The target was large ribosomal subunit protein uL22: MIKKSEMTKKAIAHGKYIRGSASKVRRVLDQIRGKSYRDALIMLEFMPYRSTDPITKVLRSAVANAEHNLGMEPSSLVISSASADNGPVMKRFRPRAQGRAFSIKKQTCHISISVESAPNQTNTEAQN

The starting binder was a nanobody, numbered sequentially along its chain: QVQLQESGGGLVQAGGSLRLSCAASGSTSNIVIMGWYRQAPGKEREQVAGIISRTRTKYADSVKGRFTISRDNDTVYLQMNSLKPEDTAVYYCAALRYSELRRDYLQLYWGQGTQVTVSS

Co-folded model of the target and the binder:
């Protein structure tokens, strides 16, 4: 087995311009980093944060990339990295019945999630 | 740390009933969610039922009306009625608790699983 193939067996997905602050998103990401895909999905379901929907979508995309591009089984995948960066602040204008308009500033962020295969089957060693 | 012990699995004929139990021990004071998941051969583990606190329950569509989850202190039960062959799986107890150090962080614990086999 070649060690270099392990270093390249990661799949990444990004979510750009997601509504929400990076710091709130990072609180969720910190909890799922290092978890298996299965455990992360369960934890995300029960977290009381609005940001769990976009995080779940990015996570599923990373897993789909691993499955389709690298032939990995989703059941073997672990979240190897998860990060969020500040994105631009978006302005929105809301029309109203009184004819007043005002701007609304919306925080955005960018989410990156990487998954990799747990190194127990391809390395012939049990890691349980 | 939390340990989960399942019991009540076994072999049953279609149409029969089983009652699963899961007792939690250890640092159980912050357990906010307990539930049951199952995994059939070749399938991903799926939620069967969950109980949040003591009053809010959730069920998979495939078991609604047949299965009932309940919780008494640190023990969760799953009453399974009108069992079908497709209910055959390993059933896992799960518990989610808040961390003692980071009270806003969830920790997920699993039992070892109990086999339920429904013969036709």
């Amino acid at each position: 087995m070649i060690k270099k193939s392990e270093m390249t067996k990661k799949a990444i997905a990004h979510g750009k311009y997601i509504r929400g602050s990076a710091s709130k998103v990072r609180r969720v990401l910190d909890q799922i980093r290092g978890k298996s895909y299965r455990d992360a999905l369960i934890m995300l379901e029960f977290m009381p944060y609005r940001s769990t929907d976009p995080i779940t979508k990015v996570l599923r995309s990373a897993v789909a990339n691993a499955e389709h591009n690298l032939g990995m089984e989703p059941s073997s995948l672990v979240i190897s990295s998860a990060s969020a960066d500040n994105g631009p602040v978006m302005k929105r204008f809301r029309p109203r019945a009184q004819g007043r308009a005002f701007s609304i500033k919306k925080q955005t962020c960018h989410i990156s999630i990487s998954v990799e295969s747990a190194p127990n089957q391809t390395n012939t060693e049990a890691q349980n | 740390q939390v340990q989960l012990q399942e019991s009540g699995g076994g072999l049953v004929q279609a149409g029969g009933s089983l009652r699963l139990s899961c007792a939690a021990s250890g640092s159980t004071s912050n357990i906010v969610i307990m539930g049951w998941y199952r995994q059939a051969p070749g399938k991903e583990r799926e939620q069967v039922a969950g109980i949040i606190s003591r009053t809010r329950t959730k069920y998979a569509d495939s078991v609604k009306g047949r299965f009932t989850i309940s919780r008494d202190n640190d023990t969760v039960y799953l009453q399974m009625n009108s069992l079908k062959p497709e209910d055959t799986a390993v059933y896992y107890c799960a518990a989610l608790r808040y961390s003692e150090l980071r009270r806003d962080y969830l920790q997920l614990y699993w039992g070892q699983g109990t086999q339920v086999t429904v013969s036709s």

All structures and effects on binding described here were computed, not measured.

## Step 1: positions 96 and 106

With serine in place of Leu96 and valine in place of Leu106, both in the binder's CDR3, predicted binding seemed weaker than for the starting design. Leu96 had grazed target Met43 and Phe46, while Leu106 had rested on target Met47 and made a backbone hydrogen bond to Gln31. The variant could not be placed reliably, perhaps because smaller side chains covered this nonpolar patch less well.

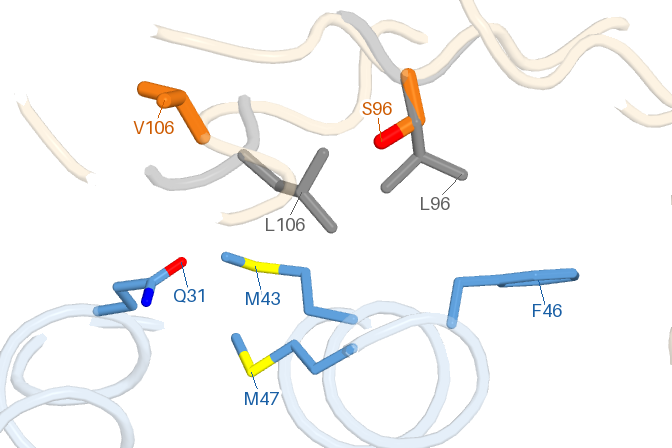
Serine in place of Leu96 and valine in place of Leu106 are overlaid on the earlier pose, with old side chains gray, new ones orange, and target Gln31, Met43, Phe46 and Met47 blue. The close-ups each come from a single predicted structure, whose polar contacts are dashed; a bond that most other predictions lack is treated as absent in the text.

## Step 2: positions 52 and 107

Per the model, leucine in place of Ile52 (CDR2) and glutamate in place of Gln107 (CDR3) moved binding downward from the starting design. Ile52 had leaned on target Phe46, whereas Gln107 had no lasting partner. No trustworthy pose emerged to distinguish the effect of shape from that of added charge.

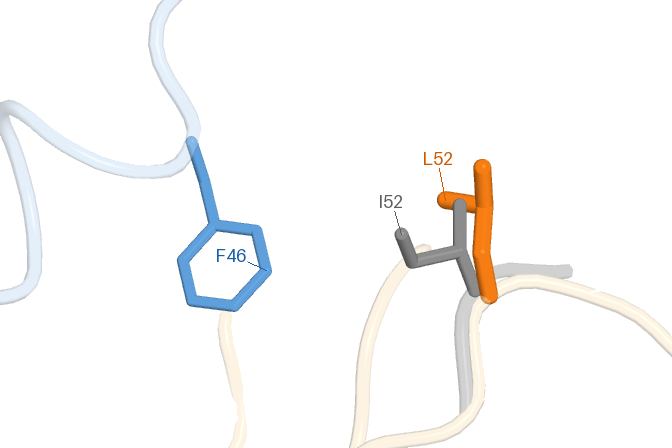
Leucine in place of Ile52 is overlaid on the earlier pose beside target Phe46.

## Step 3: positions 96 and 97

Once CDR3 had glycine in place of Leu96 and histidine in place of Arg97, the binder was predicted to grip more loosely than the starting design. Only Leu96 had steadily touched the target, lightly, at Met43 and Phe46. The new pose was uncertain, but glycine removes a side chain and may have loosened the loop.

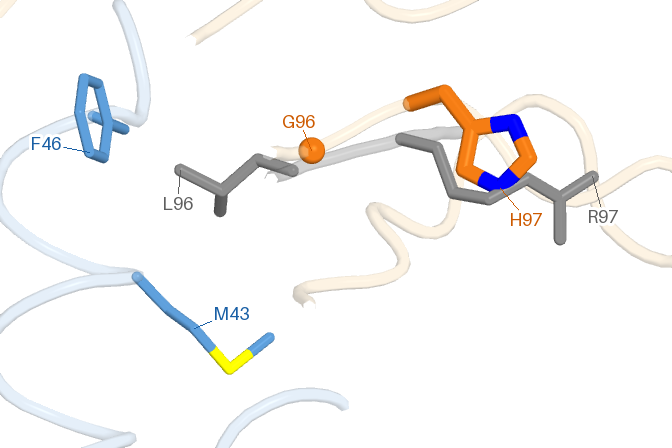
Glycine in place of Leu96 and histidine in place of Arg97 appear with target Met43 and Phe46.

## Step 4: positions 104, 105 and 106

Glycine in place of Asp104, leucine in place of Tyr105 and phenylalanine in place of Leu106 were expected to lower affinity relative to the starting design. This CDR3 stretch had met target Gln31 through Tyr105 and the Leu106 backbone, with Asp104 brushing target Arg27, Gln31 and Tyr49. No dependable pose showed which mutation mattered.

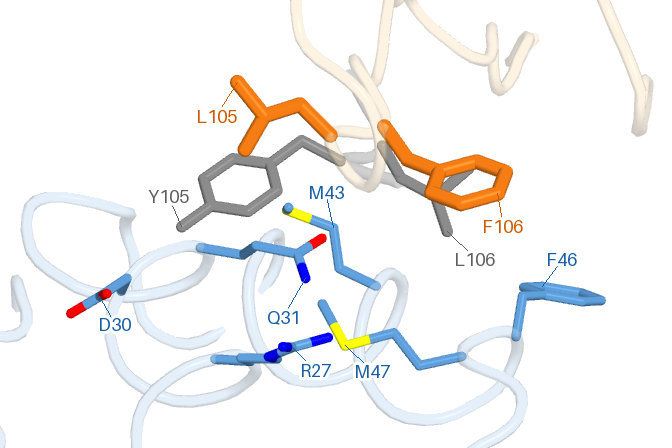
Leucine in place of Tyr105 and phenylalanine in place of Leu106 are overlaid on the earlier pose near target Asp30, Gln31 and Met47.

## Step 5: positions 34 and 95

The computed consequence of leucine in place of Met34 (CDR1) and valine in place of Ala95 (CDR3) was greatly strengthened binding over the starting design. Neither position touched the target consistently, before or after, so contacts did not explain the gain. The pair may have altered how the nanobody's core supported its loops. Both mutations were carried forward.

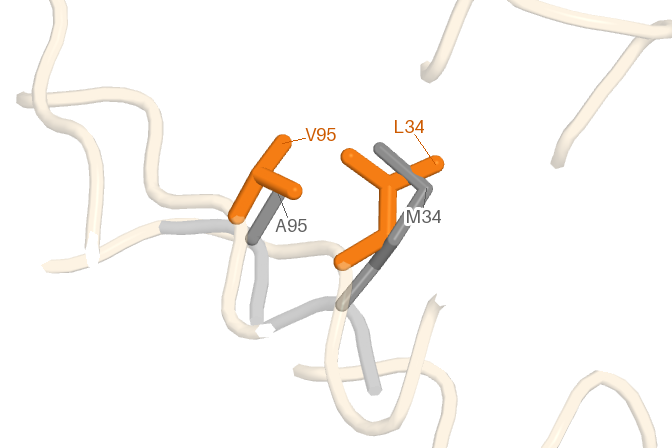
Leucine in place of Met34 and valine in place of Ala95 appear with no target residue close enough to draw.

## Step 6: positions 108 and 109

Isoleucine in place of Leu108 and leucine in place of Tyr109, in CDR3, were predicted to leave the binder far less able to bind than the best design so far. Leu108 had lain against target Asp39, Ile42 and Met43, while Tyr109 had no stable contact. The variant's placement was unresolved, suggesting that staying hydrophobic was not enough here.

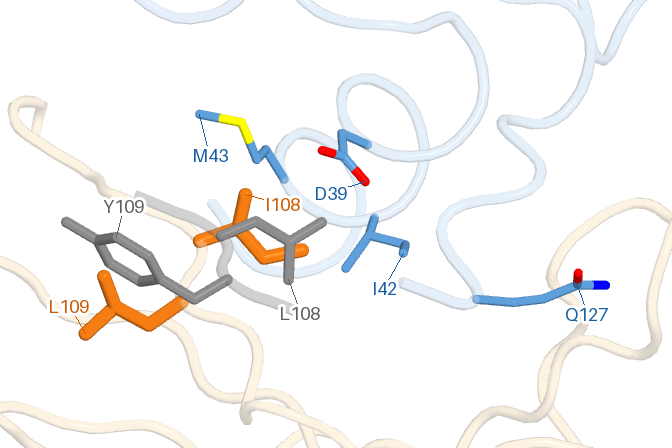
Isoleucine in place of Leu108 and leucine in place of Tyr109 appear with target Asp39, Ile42 and Met43.

## Step 7: positions 32 and 106

With isoleucine in place of Val32 (CDR1) and tyrosine in place of Leu106 (CDR3), modelled binding seemed far weaker than for the best design so far. Val32 had skimmed target Phe46, and Leu106 had engaged target Gln31 and Met47. Larger side chains may have crowded the interface, though no reliable pose confirmed this.

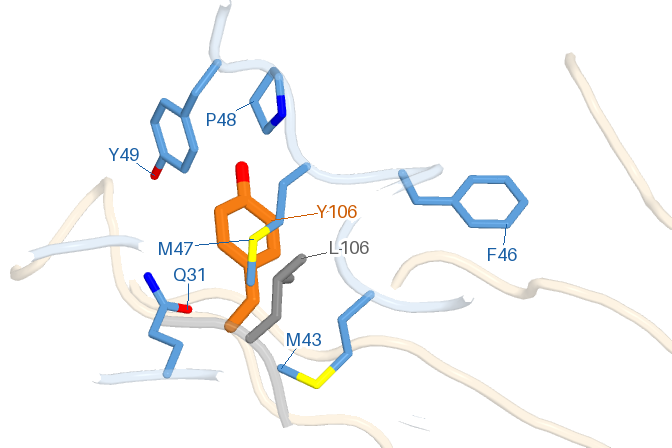
Tyrosine in place of Leu106 appears with target Gln31, Met43, Phe46 and Met47.

## Step 8: positions 32 and 108

Per the model, tyrosine in place of Val32 and lysine in place of Leu108 moved binding sharply downward from the best design so far. The binder could not be positioned with confidence. Lysine plausibly brought a poorly solvated charge to target Ile42 and Met43, where leucine had sat, but tyrosine's bulk near target Phe46 could also have contributed.

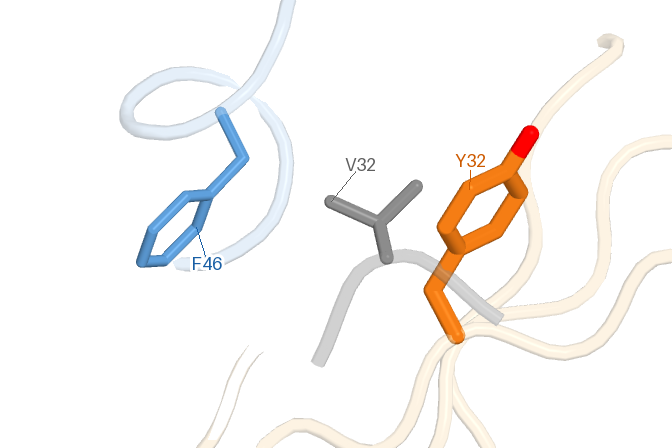
Tyrosine in place of Val32 is overlaid on the earlier pose beside target Phe46.

## Step 9: positions 33 and 105

Once it had serine in place of Ile33 (CDR1) and tryptophan in place of Tyr105 (CDR3), the binder was predicted to grip more tightly than the best design so far. Ser33 kept isoleucine's contact with target Phe46 and added a hydrogen bond to its backbone, a role suited to a small polar residue. Trp105 still covered target Asp30 and Gln31 but lost tyrosine's hydrogen bond to Asp30.

The pose also shifted. Binder Tyr37 gained a hydrogen bond to target Glu45 and, with binder Ala94, settled against Phe46. Binder Lys58 lost its salt bridge to Glu45, while binder Arg45 drew away from target Arg38, possibly easing charge repulsion. Both mutations were kept.

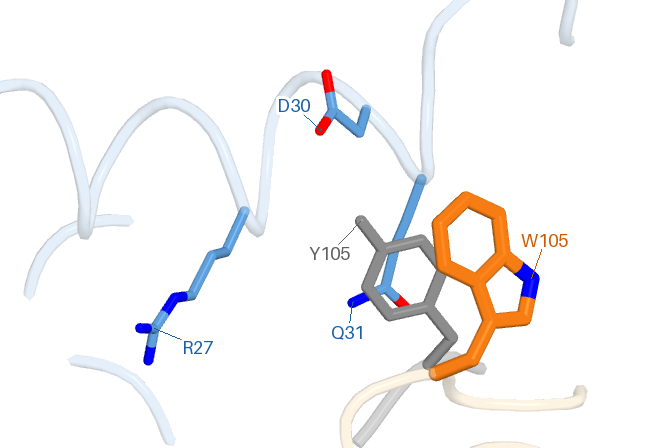
Tryptophan in place of Tyr105 appears with target Arg27, Asp30 and Gln31.

## Step 10: positions 98, 107 and 108

Tryptophan in place of Tyr98, glutamate in place of Gln107 and isoleucine in place of Leu108, all in CDR3, were expected to lower affinity relative to the best design so far. Tyr98 had pressed against target Tyr49 and hydrogen-bonded to it, whereas tryptophan only grazed it. Ile108 retained target Ile42 and Met43 but lost Phe46. Either loss may have mattered; position 107 remained unengaged.

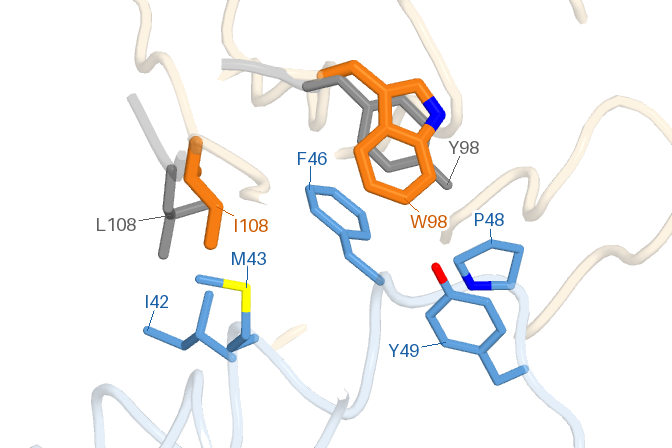
Tryptophan in place of Tyr98 and isoleucine in place of Leu108 appear with target Ile42, Met43, Phe46 and Tyr49.

## Step 11: positions 33, 56 and 104

The computed consequence of aspartate in place of Ser33, tyrosine in place of Arg56 and alanine in place of Asp104 was much weaker binding than for the best design so far. Ser33 had hydrogen-bonded to the target's Phe46 backbone, Arg56 in CDR2 had brushed target Pro48, and the Asp104 backbone had bonded to target Gln31. No convincing pose remained, possibly because aspartate put a charge against nonpolar Phe46.

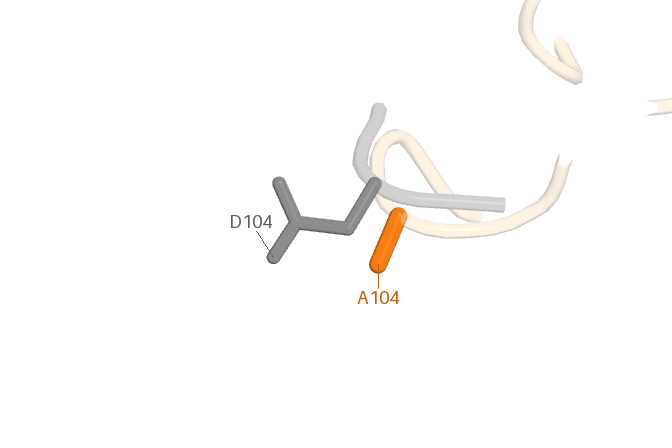
Alanine in place of Asp104 is overlaid on the earlier pose, with no target residue close enough to draw.

## Step 12: positions 52 and 104

Tyrosine in place of Ile52 and histidine in place of Asp104 were predicted to leave the binder less able to bind than the best design so far. Tyr52 still met target Phe46, and His104 preserved the backbone hydrogen bond to target Gln31, so the contacts left the decline unexplained.

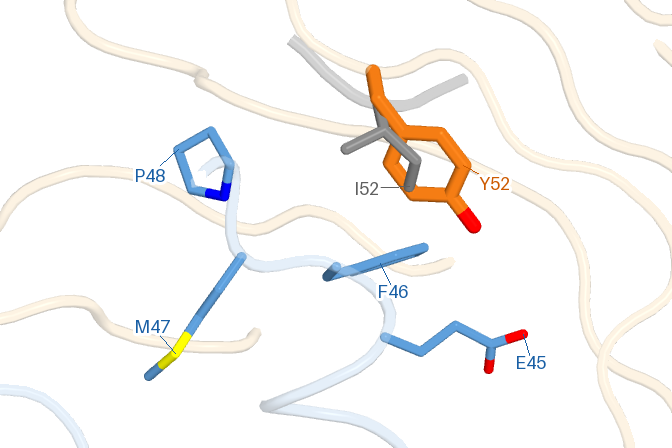
Tyrosine in place of Ile52 appears with target Glu45, Phe46, Met47 and Pro48.

## Step 13: positions 52, 98 and 105

With tyrosine in place of Ile52, tryptophan in place of Tyr98 and methionine in place of Trp105, modelled binding seemed stronger than for the best design so far. Tyr52 now reached beyond target Phe46 to Met47 and Pro48 and hydrogen-bonded to the Glu45 backbone. Trp98 lost the hydrogen bond to target Tyr49, Met105 kept target Gln31 but not Asp30, and binder Leu106 traded contact with Tyr49 for Gln31.

Tyrosine's wider reach may have helped, but Tyr52 and Trp98 had each appeared in a losing variant, so the credit belonged to the combination. All three mutations were carried forward.

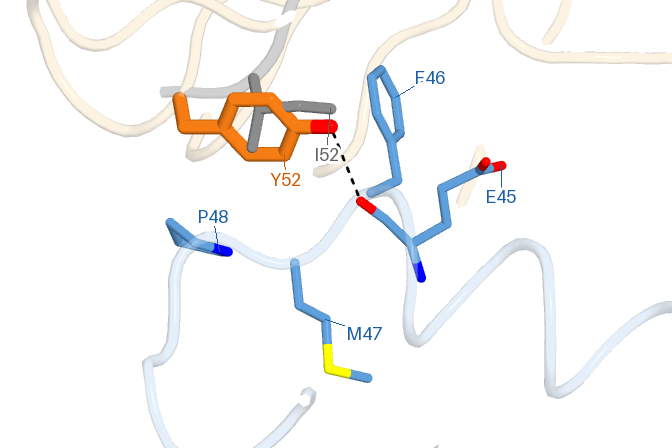
Tyrosine in place of Ile52 is shown beside target Glu45, Phe46, Met47 and Pro48.

## Step 14: positions 32, 34 and 52

Per the model, phenylalanine in place of Val32, valine in place of Leu34 and methionine in place of Tyr52 moved binding steeply downward from the best design so far. Phe32 added target Met47 to valine's contact with Pro48, and position 34 still only skimmed target Phe46. Met52 kept Phe46 alone, losing tyrosine's hydrogen bond and breadth. Binder Glu44 and Leu96 also slipped off target Arg38 and Met47, respectively. Together these losses probably outweighed the added contact.

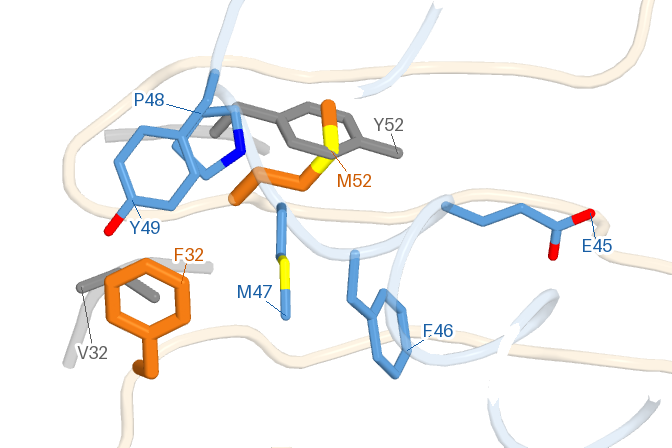
Methionine in place of Tyr52 and phenylalanine in place of Val32 appear with target Glu45, Phe46, Met47 and Pro48.

## Step 15: positions 33 and 105

Once it had isoleucine in place of Ser33 and tyrosine in place of Met105, the binder was predicted to grip far more loosely than the best design so far. Restoring these starting residues left the pose in doubt. Isoleucine lacks the hydroxyl that probably secured the target's Phe46 backbone, although replacing methionine beside target Gln31 may also have mattered.

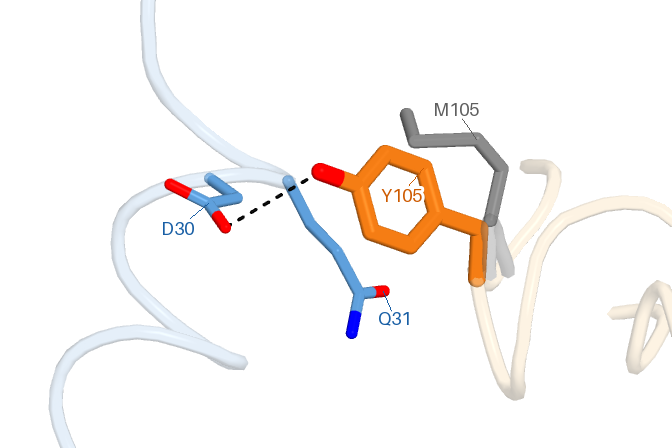
Tyrosine in place of Met105 appears with target Asp30 and Gln31.

## What the predictions favored

The best design overall came from step 13: QVQLQESGGGLVQAGGSLRLSCAASGSTSNIVSLGWYRQAPGKEREQVAGIYSRTRTKYADSVKGRFTISRDNDTVYLQMNSLKPEDTAVYYCAVLRWSELRRDMLQLYWGQGTQVTVSS

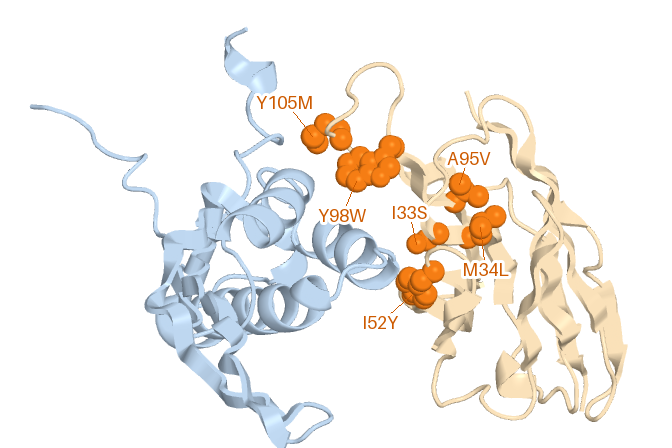
The final complex shows the target in pale blue and the binder in pale orange, with side chains that differ from the start as orange spheres.

This design carried Ser33, Leu34, Tyr52, Val95, Trp98 and Met105. It was predicted to bind far better than the starting nanobody, with moderate confidence in its interface.

The predictions favored a nonpolar surface over target Ile42, Met43, Phe46, Met47 and Pro48, supplied chiefly by binder leucines 96, 106 and 108, Val32, and aromatic Tyr37, Tyr52 and Trp110. Polar contacts bordered it. Binder Ser33, Tyr52 and Arg56 bonded to the target backbone, and the backbone of binder positions 104 and 106 held target Gln31, beside binder Met105. From the framework, Tyr37 bonded to target Glu45, and Glu44 formed a salt bridge with target Arg38. Binder Leu34 and Val95 were favored as a pair despite scarcely touching the target.

The predictions disfavored variants that shrank binder Leu96, replaced Leu106 or Leu108, enlarged Val32, gave up Ser33 or Tyr52, or put charge against the nonpolar patch. Because every step combined mutations, each of these preferences remained an inference.